Substitutions in a minibinder against a cysteine-rich CPCC domain-containing protein

The target was the cysteine-rich CPCC domain-containing protein from Hyphomonadaceae.

Target sequence: MFKRSTCQCCRLPTLLSSDGFEPCTVCGWDDTRLEDGLTPETAREHLLQNGPANQTAETALSNPARMELIAYAMSVLNGHEKLDSALLESLLLADEMAQDF

Starting minibinder sequence: HEEEDEGLSEEERRRRIRKKVKKFKRYMKELVDLLEDIFEKGGSPFVFNRIVDLAMLLLRKVTDEKYEPYKDEMKEPYDKLASVLIKLIKLYNQ

Computed backbone of the complex, before any changes:
Amino acid sequence: MFKRSTCQCCRLPTLLSSDGFEPCTVCGWDDTRLEDGLTPETAREHLLQNGPANQTAETALSNPARMELIAYAMSVLNGHEKLDSALLESLLLADEMAQDF
Amino acid sequence: HEEEDEGLSEEERRRRIRKKVKKFKRYMKELVDLLEDIFEKGGSPFVFNRIVDLAMLLLRKVTDEKYEPYKDEMKEPYDKLASVLIKLIKLYNQ
Repeated sequence: MFKRSTCQCCRLPTLLSSDGFEPCTVCGWDDTRLEDGLTPETAREHLLQNGPANQTAETALSNPARMELIAYAMSVLNGHEKLDSALLESLLLADEMAQDF
Repeated sequence: HEEEDEGLSEEERRRRIRKKVKKFKRYMKELVDLLEDIFEKGGSPFVFNRIVDLAMLLLRKVTDEKYEPYKDEMKEPYDKLASVLIKLIKLYNQ
């Protein structure tokens, strides 16, 4: 089974590698934020309050796969849904594929 | 549609296509793993059908003419995904 690593900020299994330099596609966290003095915990509080920092309303409206991924991820983070790993991975793939298509 | 194709040198365009081919190979392998996992663990028909739709879309995309030079490189993951799809669609829908 292909396994994604867990993001330190959103704590979802979103990362293709564990090296910390690839930004999390859900919340935008990568380990360069530590050099800026930002902790995963502070970033997570912002994420829960304001949604993903790497999104704009225009980007979400123009990319339905992106909108579905973020809506589901936030629903899980806010405790409204339990994590279904197969669903999350399918949404991650759909979002990524839409960007390459 | 590629939003940033115009204005690129031919060398940079080939590099971007090559980068996409590497991603497509990964997507095909991930979709195989996902399909096999949901079949073994008995995931919902709704999620299974979403994954099938993604896989069908990907298989169609990788046959675009601009990826033809890379067809042999993608053959193994392509054939695997296609065969798993056919097998599991028949089994899952019975």

All structures and outcomes described here were predicted by a model, and none was measured experimentally.

The first mutant, L54F/K61L, was far inferior by the score to the parent sequence, meaning the best design so far. On binder helix 2, L54 had rested against target S90, A94 and M97, whereas phenylalanine met target L93 and M97 in a shifted pose, suggesting that the ring did not fit the leucine's site. Binder position 61 kept its contact with target F101.

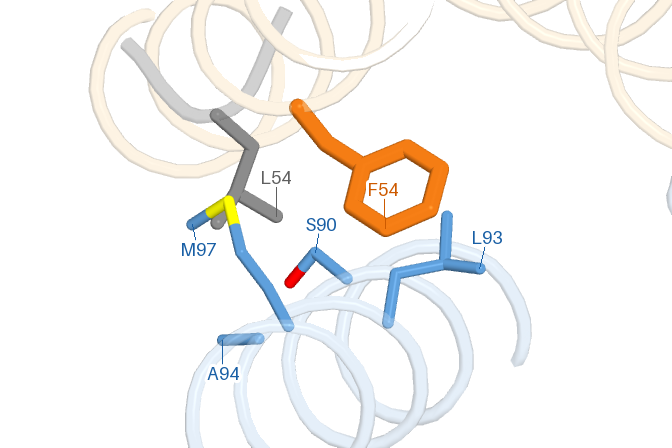
L54F near target S90, L93, A94 and M97, with the old side chain gray, the new one orange and target residues blue. These views use one predicted model apiece and draw its polar contacts as dashes; some don't hold up in repeat predictions, and the text doesn't count them.

K20T/R50Y was inferior to the parent sequence. On binder helix 1, the shorter threonine lost the lysine's hydrogen bond to the backbone of target D100. On helix 2, tyrosine exchanged the arginine's salt bridge with target E68 for packing against target S90, L91 and A94. The added packing apparently did not compensate for the polar losses.

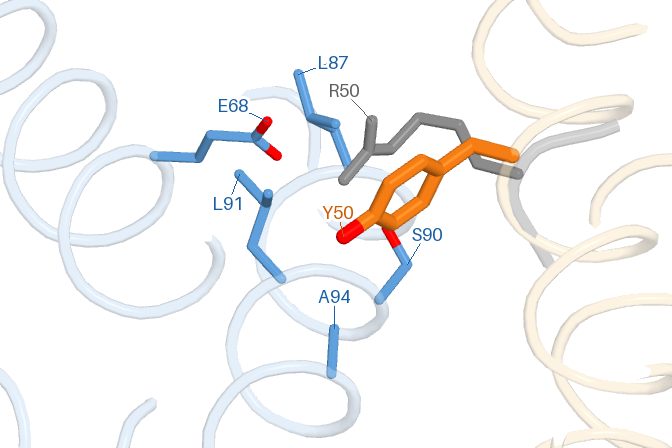
R50Y with target E68, L87, S90, L91 and A94.

The score also placed L31A/I38V below the parent sequence. Alanine on binder helix 1 no longer reached target L93, while position 38 only grazed target A86 before and after. Lost hydrophobic contact was a plausible cause, although neither substitution was tested alone.

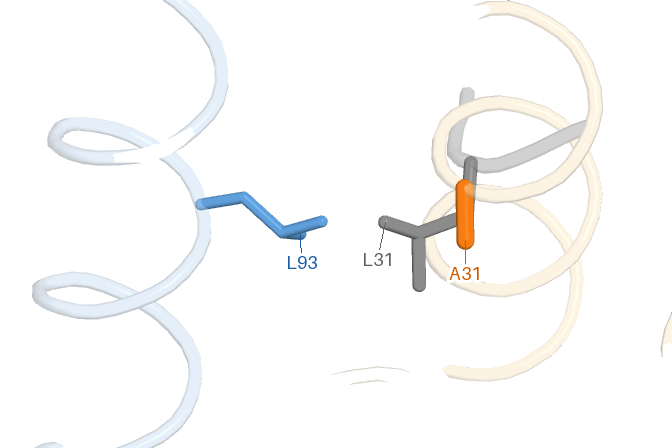
L31A beside target L93.

L34F/V47L proved inferior. On binder helix 1, F34 kept the leucine's contacts with target A86, E89 and S90 and added M1 and L93. However, position 47 on helix 2 lost target L87, and binder E30 lost its salt bridge with target R4, so the ring's wider reach came alongside losses elsewhere.

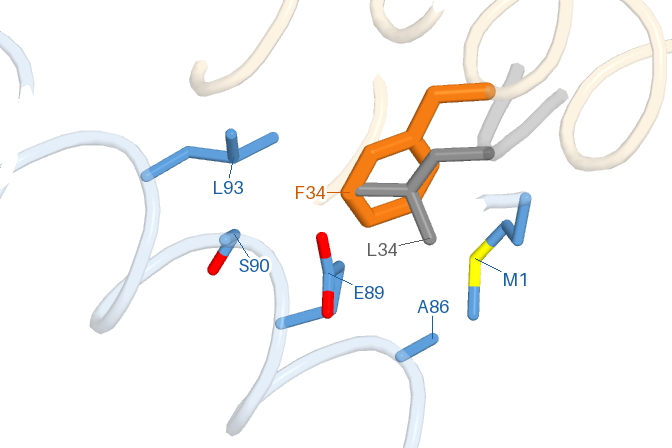
L34F among target M1, A86, E89, S90 and L93.

Combining F24Y/L54F gave a far inferior mutant. Binder Y24 lay against target F101 as phenylalanine had, but F54 again left target S90 and A94, touching L93, M97 and F101. The pose moved, and binder R26 lost its salt bridge with target E96. Both effects had also occurred in the first mutant, which implicated the shared L54F.

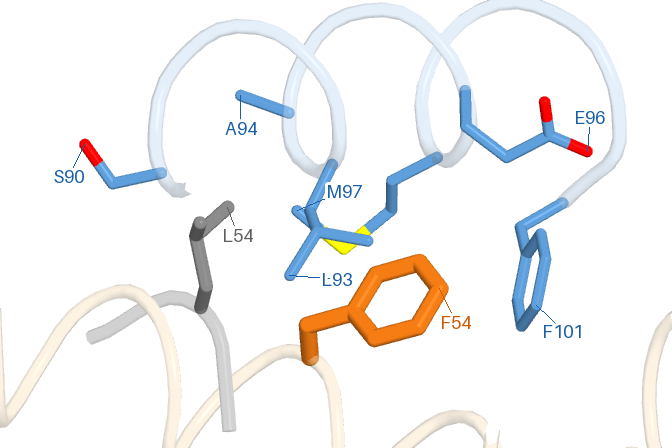
L54F with target S90, L93, A94, E96, M97 and F101.

F46S/M74F was superior by the score and became the parent sequence. Neither position, on binder helices 2 and 3 respectively, made steady contact with the target before or after. Binder R50 gained packing against target L87, which hinted at an indirect adjustment, but the contacts did not otherwise explain the improvement.

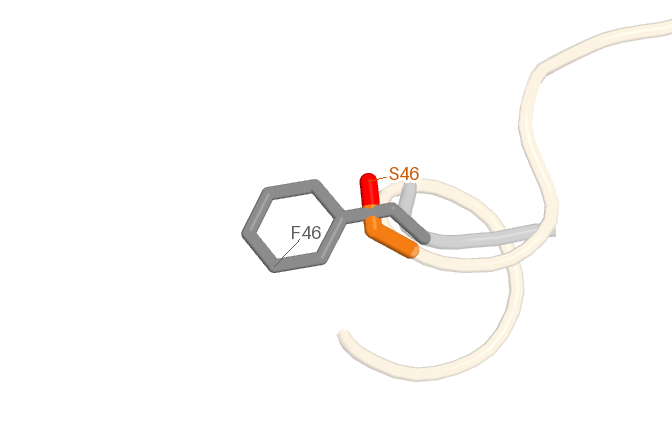
F46S, with no target residue near enough to be drawn.

Against this new parent sequence, H1Q/D33Y/I51A was far inferior. On binder helix 1, D33 had touched target M1 and hydrogen-bonded to the backbone of target F2; tyrosine touched both but bonded to the M1 backbone instead. Binder position 51 lost a marginal contact with target S90, and position 1 remained unengaged. The pose shifted, perhaps to accommodate the ring, and the salt bridge from binder R26 to target E96 disappeared.

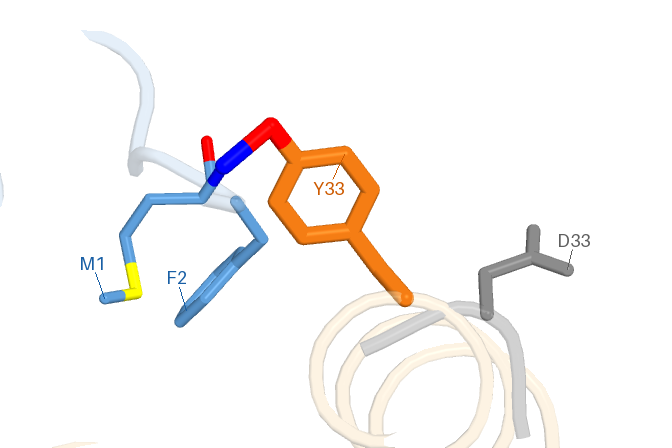
D33Y beside target M1 and F2, with the old binder laid onto the new pose.

L34F/R50K/L58F scored far below the parent sequence. The model could not place this binder reliably, so its new contacts were unknown. Binder L34 had lain against target A86, E89 and S90, and L58 against target M97 and F101. Rings may have crowded these sites, or lysine may have replaced R50 poorly at target E68, L87 and S90.

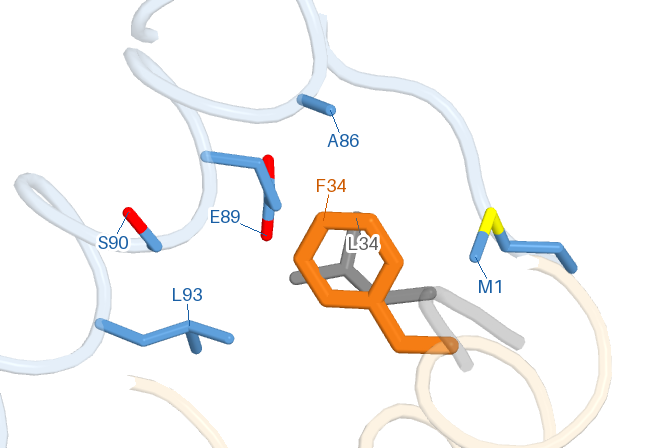
L34F with target M1, A86, E89, S90 and L93.

R50P/L54V was likewise far inferior, and its pose was uncertain. Proline could not maintain the salt bridge to target E68 and, lacking a backbone amide hydrogen, probably disturbed binder helix 2. Valine, shorter and less suited to helices than leucine, may also have covered target S90, A94 and M97 poorly.

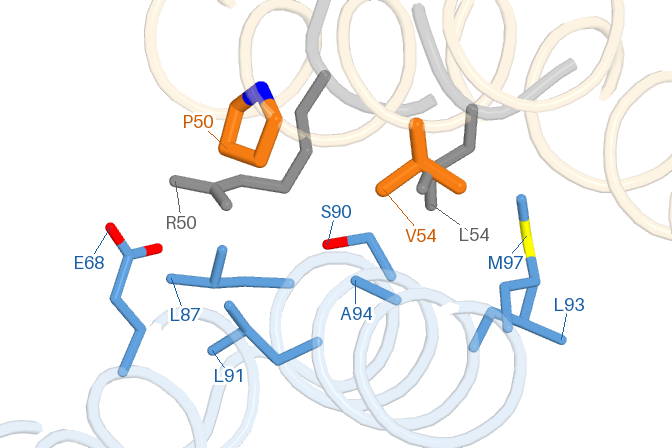
R50P/L54V with target E68, L87, S90, L91, L93, A94 and M97.

For E2L/L54Y/K61A, the result was far inferior by the score. Binder Y54 retained target S90 and A94 but lost M97, while A61 still touched target F101 and loop position 2 stayed free of the target. This was consistent with a preference for leucine at position 54, though the loss of lysine at 61 could have contributed.

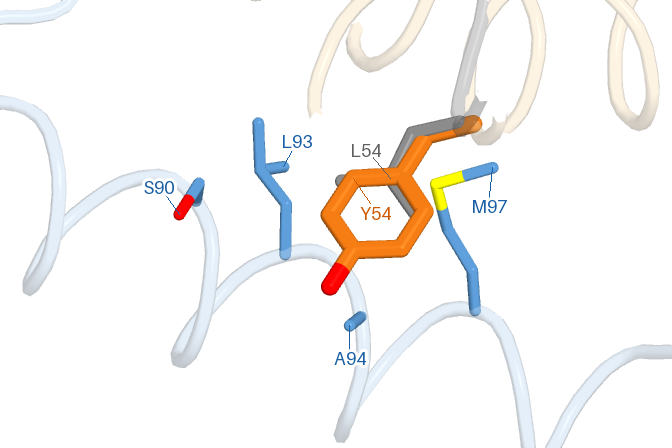
L54Y near target S90, L93, A94 and M97.

L34Y/V47M was inferior by a wide margin. Binder Y34 kept target A86 but exchanged E89 and S90 for F2, and binder M47 kept only target L87. In the altered pose, binder K20 and K23 lost their polar bonds to target D100, and binder F24 left target F101. Extra bulk at one end of the interface seemed to have dislodged the other.

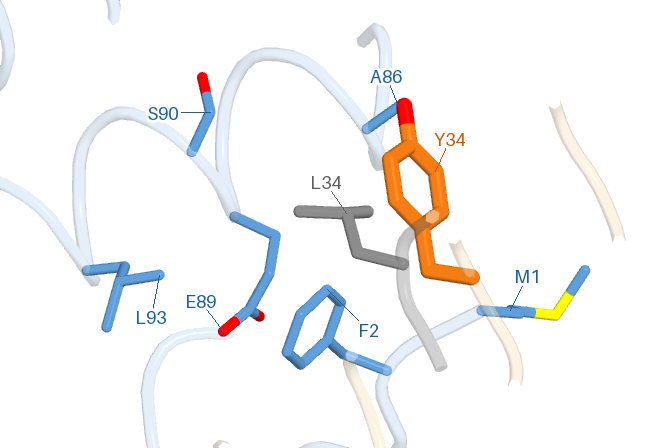
L34Y among target M1, F2, A86, E89, S90 and L93.

The mutant Y27V/E30F/K61F was far inferior and gave no dependable complex. On binder helix 1, Y27 had packed against target E96 and M97 and hydrogen-bonded to D100, while E30 had touched target F2 and L93 and paired with R4. Neither replacement could supply these polar bonds, which may have outweighed any relief of repulsion between binder E30 and target E89 and E96. The effect of a ring at binder position 61, beside target F101, could not be separated.

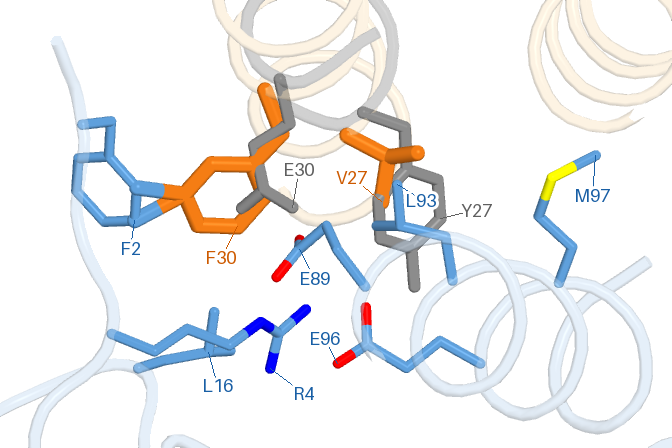
Y27V/E30F with target F2, R4, L16, E89, L93, E96 and M97.

E2F/L31W/L34Y also came out far inferior, with no trustworthy placement. Binder position 2 had lacked steady target contact, but L31 and L34 had lain along the target helix from A86 to L93. Two large aromatic side chains probably prevented the helices from approaching closely.

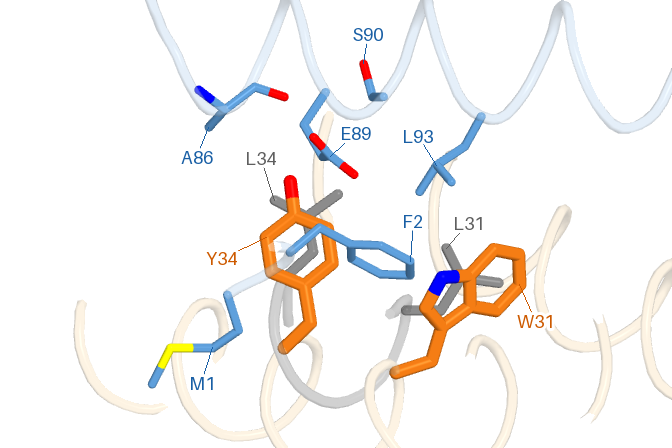
L31W/L34Y with target M1, F2, A86, E89, S90 and L93.

By the score, K23E/D33E/K61L was far inferior, and its binding mode was unresolved. Binder K23, on helix 1, had formed a salt bridge with target D100, so glutamate would be expected to turn attraction into repulsion. Lengthening binder D33 beside target M1 and F2, or replacing K61 beside target F101, may have added to the cost.

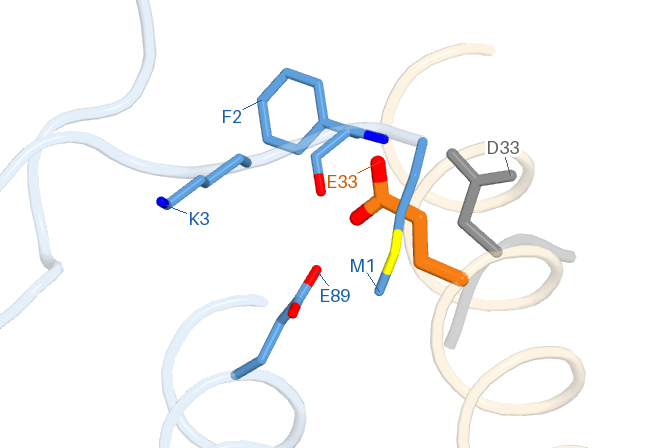
D33E near target M1, F2, K3 and E89, with the mutant laid onto the earlier design's pose.

H1S/K23N/L57A was superior and was carried forward as the parent sequence. Binder N23 replaced the salt bridge to target D100 with a hydrogen bond, indicating that a positive charge was dispensable there. Position 1 remained unengaged, and position 57 still only brushed target F101. Along binder helix 1, F24 gained contact with target D100, Y27 bonded to the backbone of target E96, and K29 reached target F2, although D37 lost target M1. The helix may have seated better, but no single substitution could be credited.

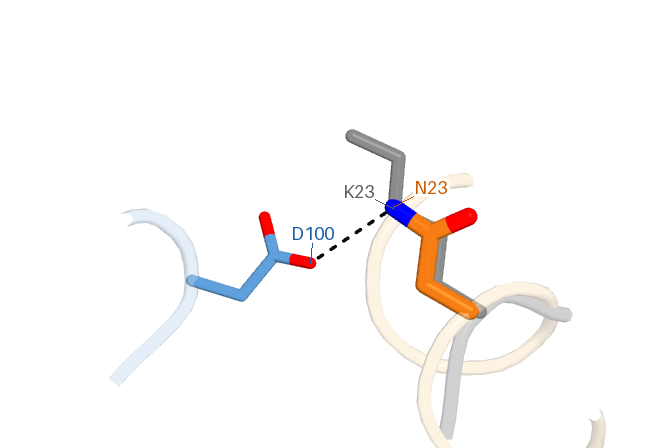
K23N beside target D100.

I51P/A57G was inferior to that parent sequence. These binder positions remained at the fringe of target S90 and F101, respectively. Some contacts appeared elsewhere, but binder F24, K29 and V47 lost target D100, F2 and A86, respectively. Because proline and glycine both tend to destabilize helices, a less stable helix 2 was a reasonable explanation.

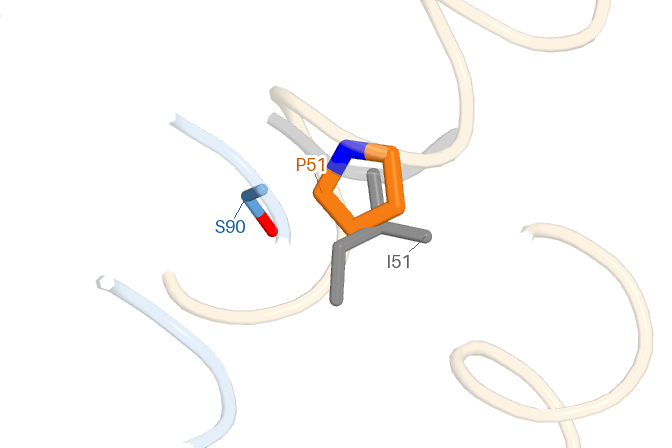
I51P beside target S90.

The best design overall carried H1S/K23N/F46S/L57A/M74F. It was superior to the starting design by the score, and its interface was predicted with confidence.

Final sequence: SEEEDEGLSEEERRRRIRKKVKNFKRYMKELVDLLEDIFEKGGSPSVFNRIVDLAMALLRKVTDEKYEPYKDEFKEPYDKLASVLIKLIKLYNQ

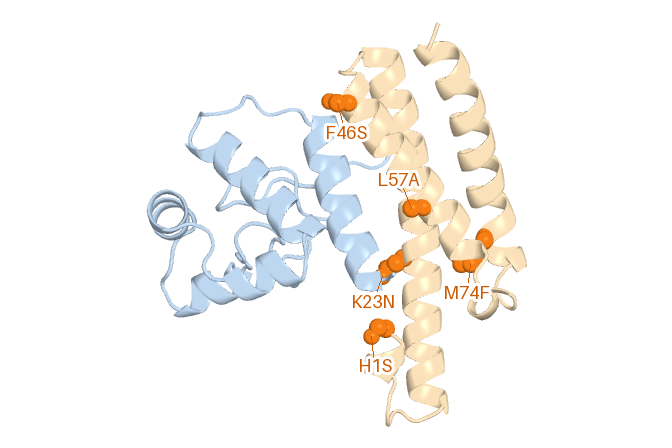
The final complex, with the target pale blue, the binder pale orange and side chains that differ from the start as orange spheres.

Taken together, the predictions favored a binder that laid moderately sized aliphatic side chains along the target from A86 to F101, namely binder L31, L34, V47, L54 and L58. Around this core, they favored hydrogen-bond donors at binder K20, N23 and Y27 facing target D100, aromatic packing from F24 and Y27, and K61 against target F101. Salt bridges joined binder R26, E30 and R50 to target E96, R4 and E68, respectively, while binder D33 held the backbone of target F2. Because substitutions always came in groups, these preferences remained inferences. The predictions disfavored mutants with aromatic rings in place of the core leucines, especially at binder positions 34 and 54, as well as those that shortened these leucines, placed an acid opposite target D100, or introduced proline into helix 2.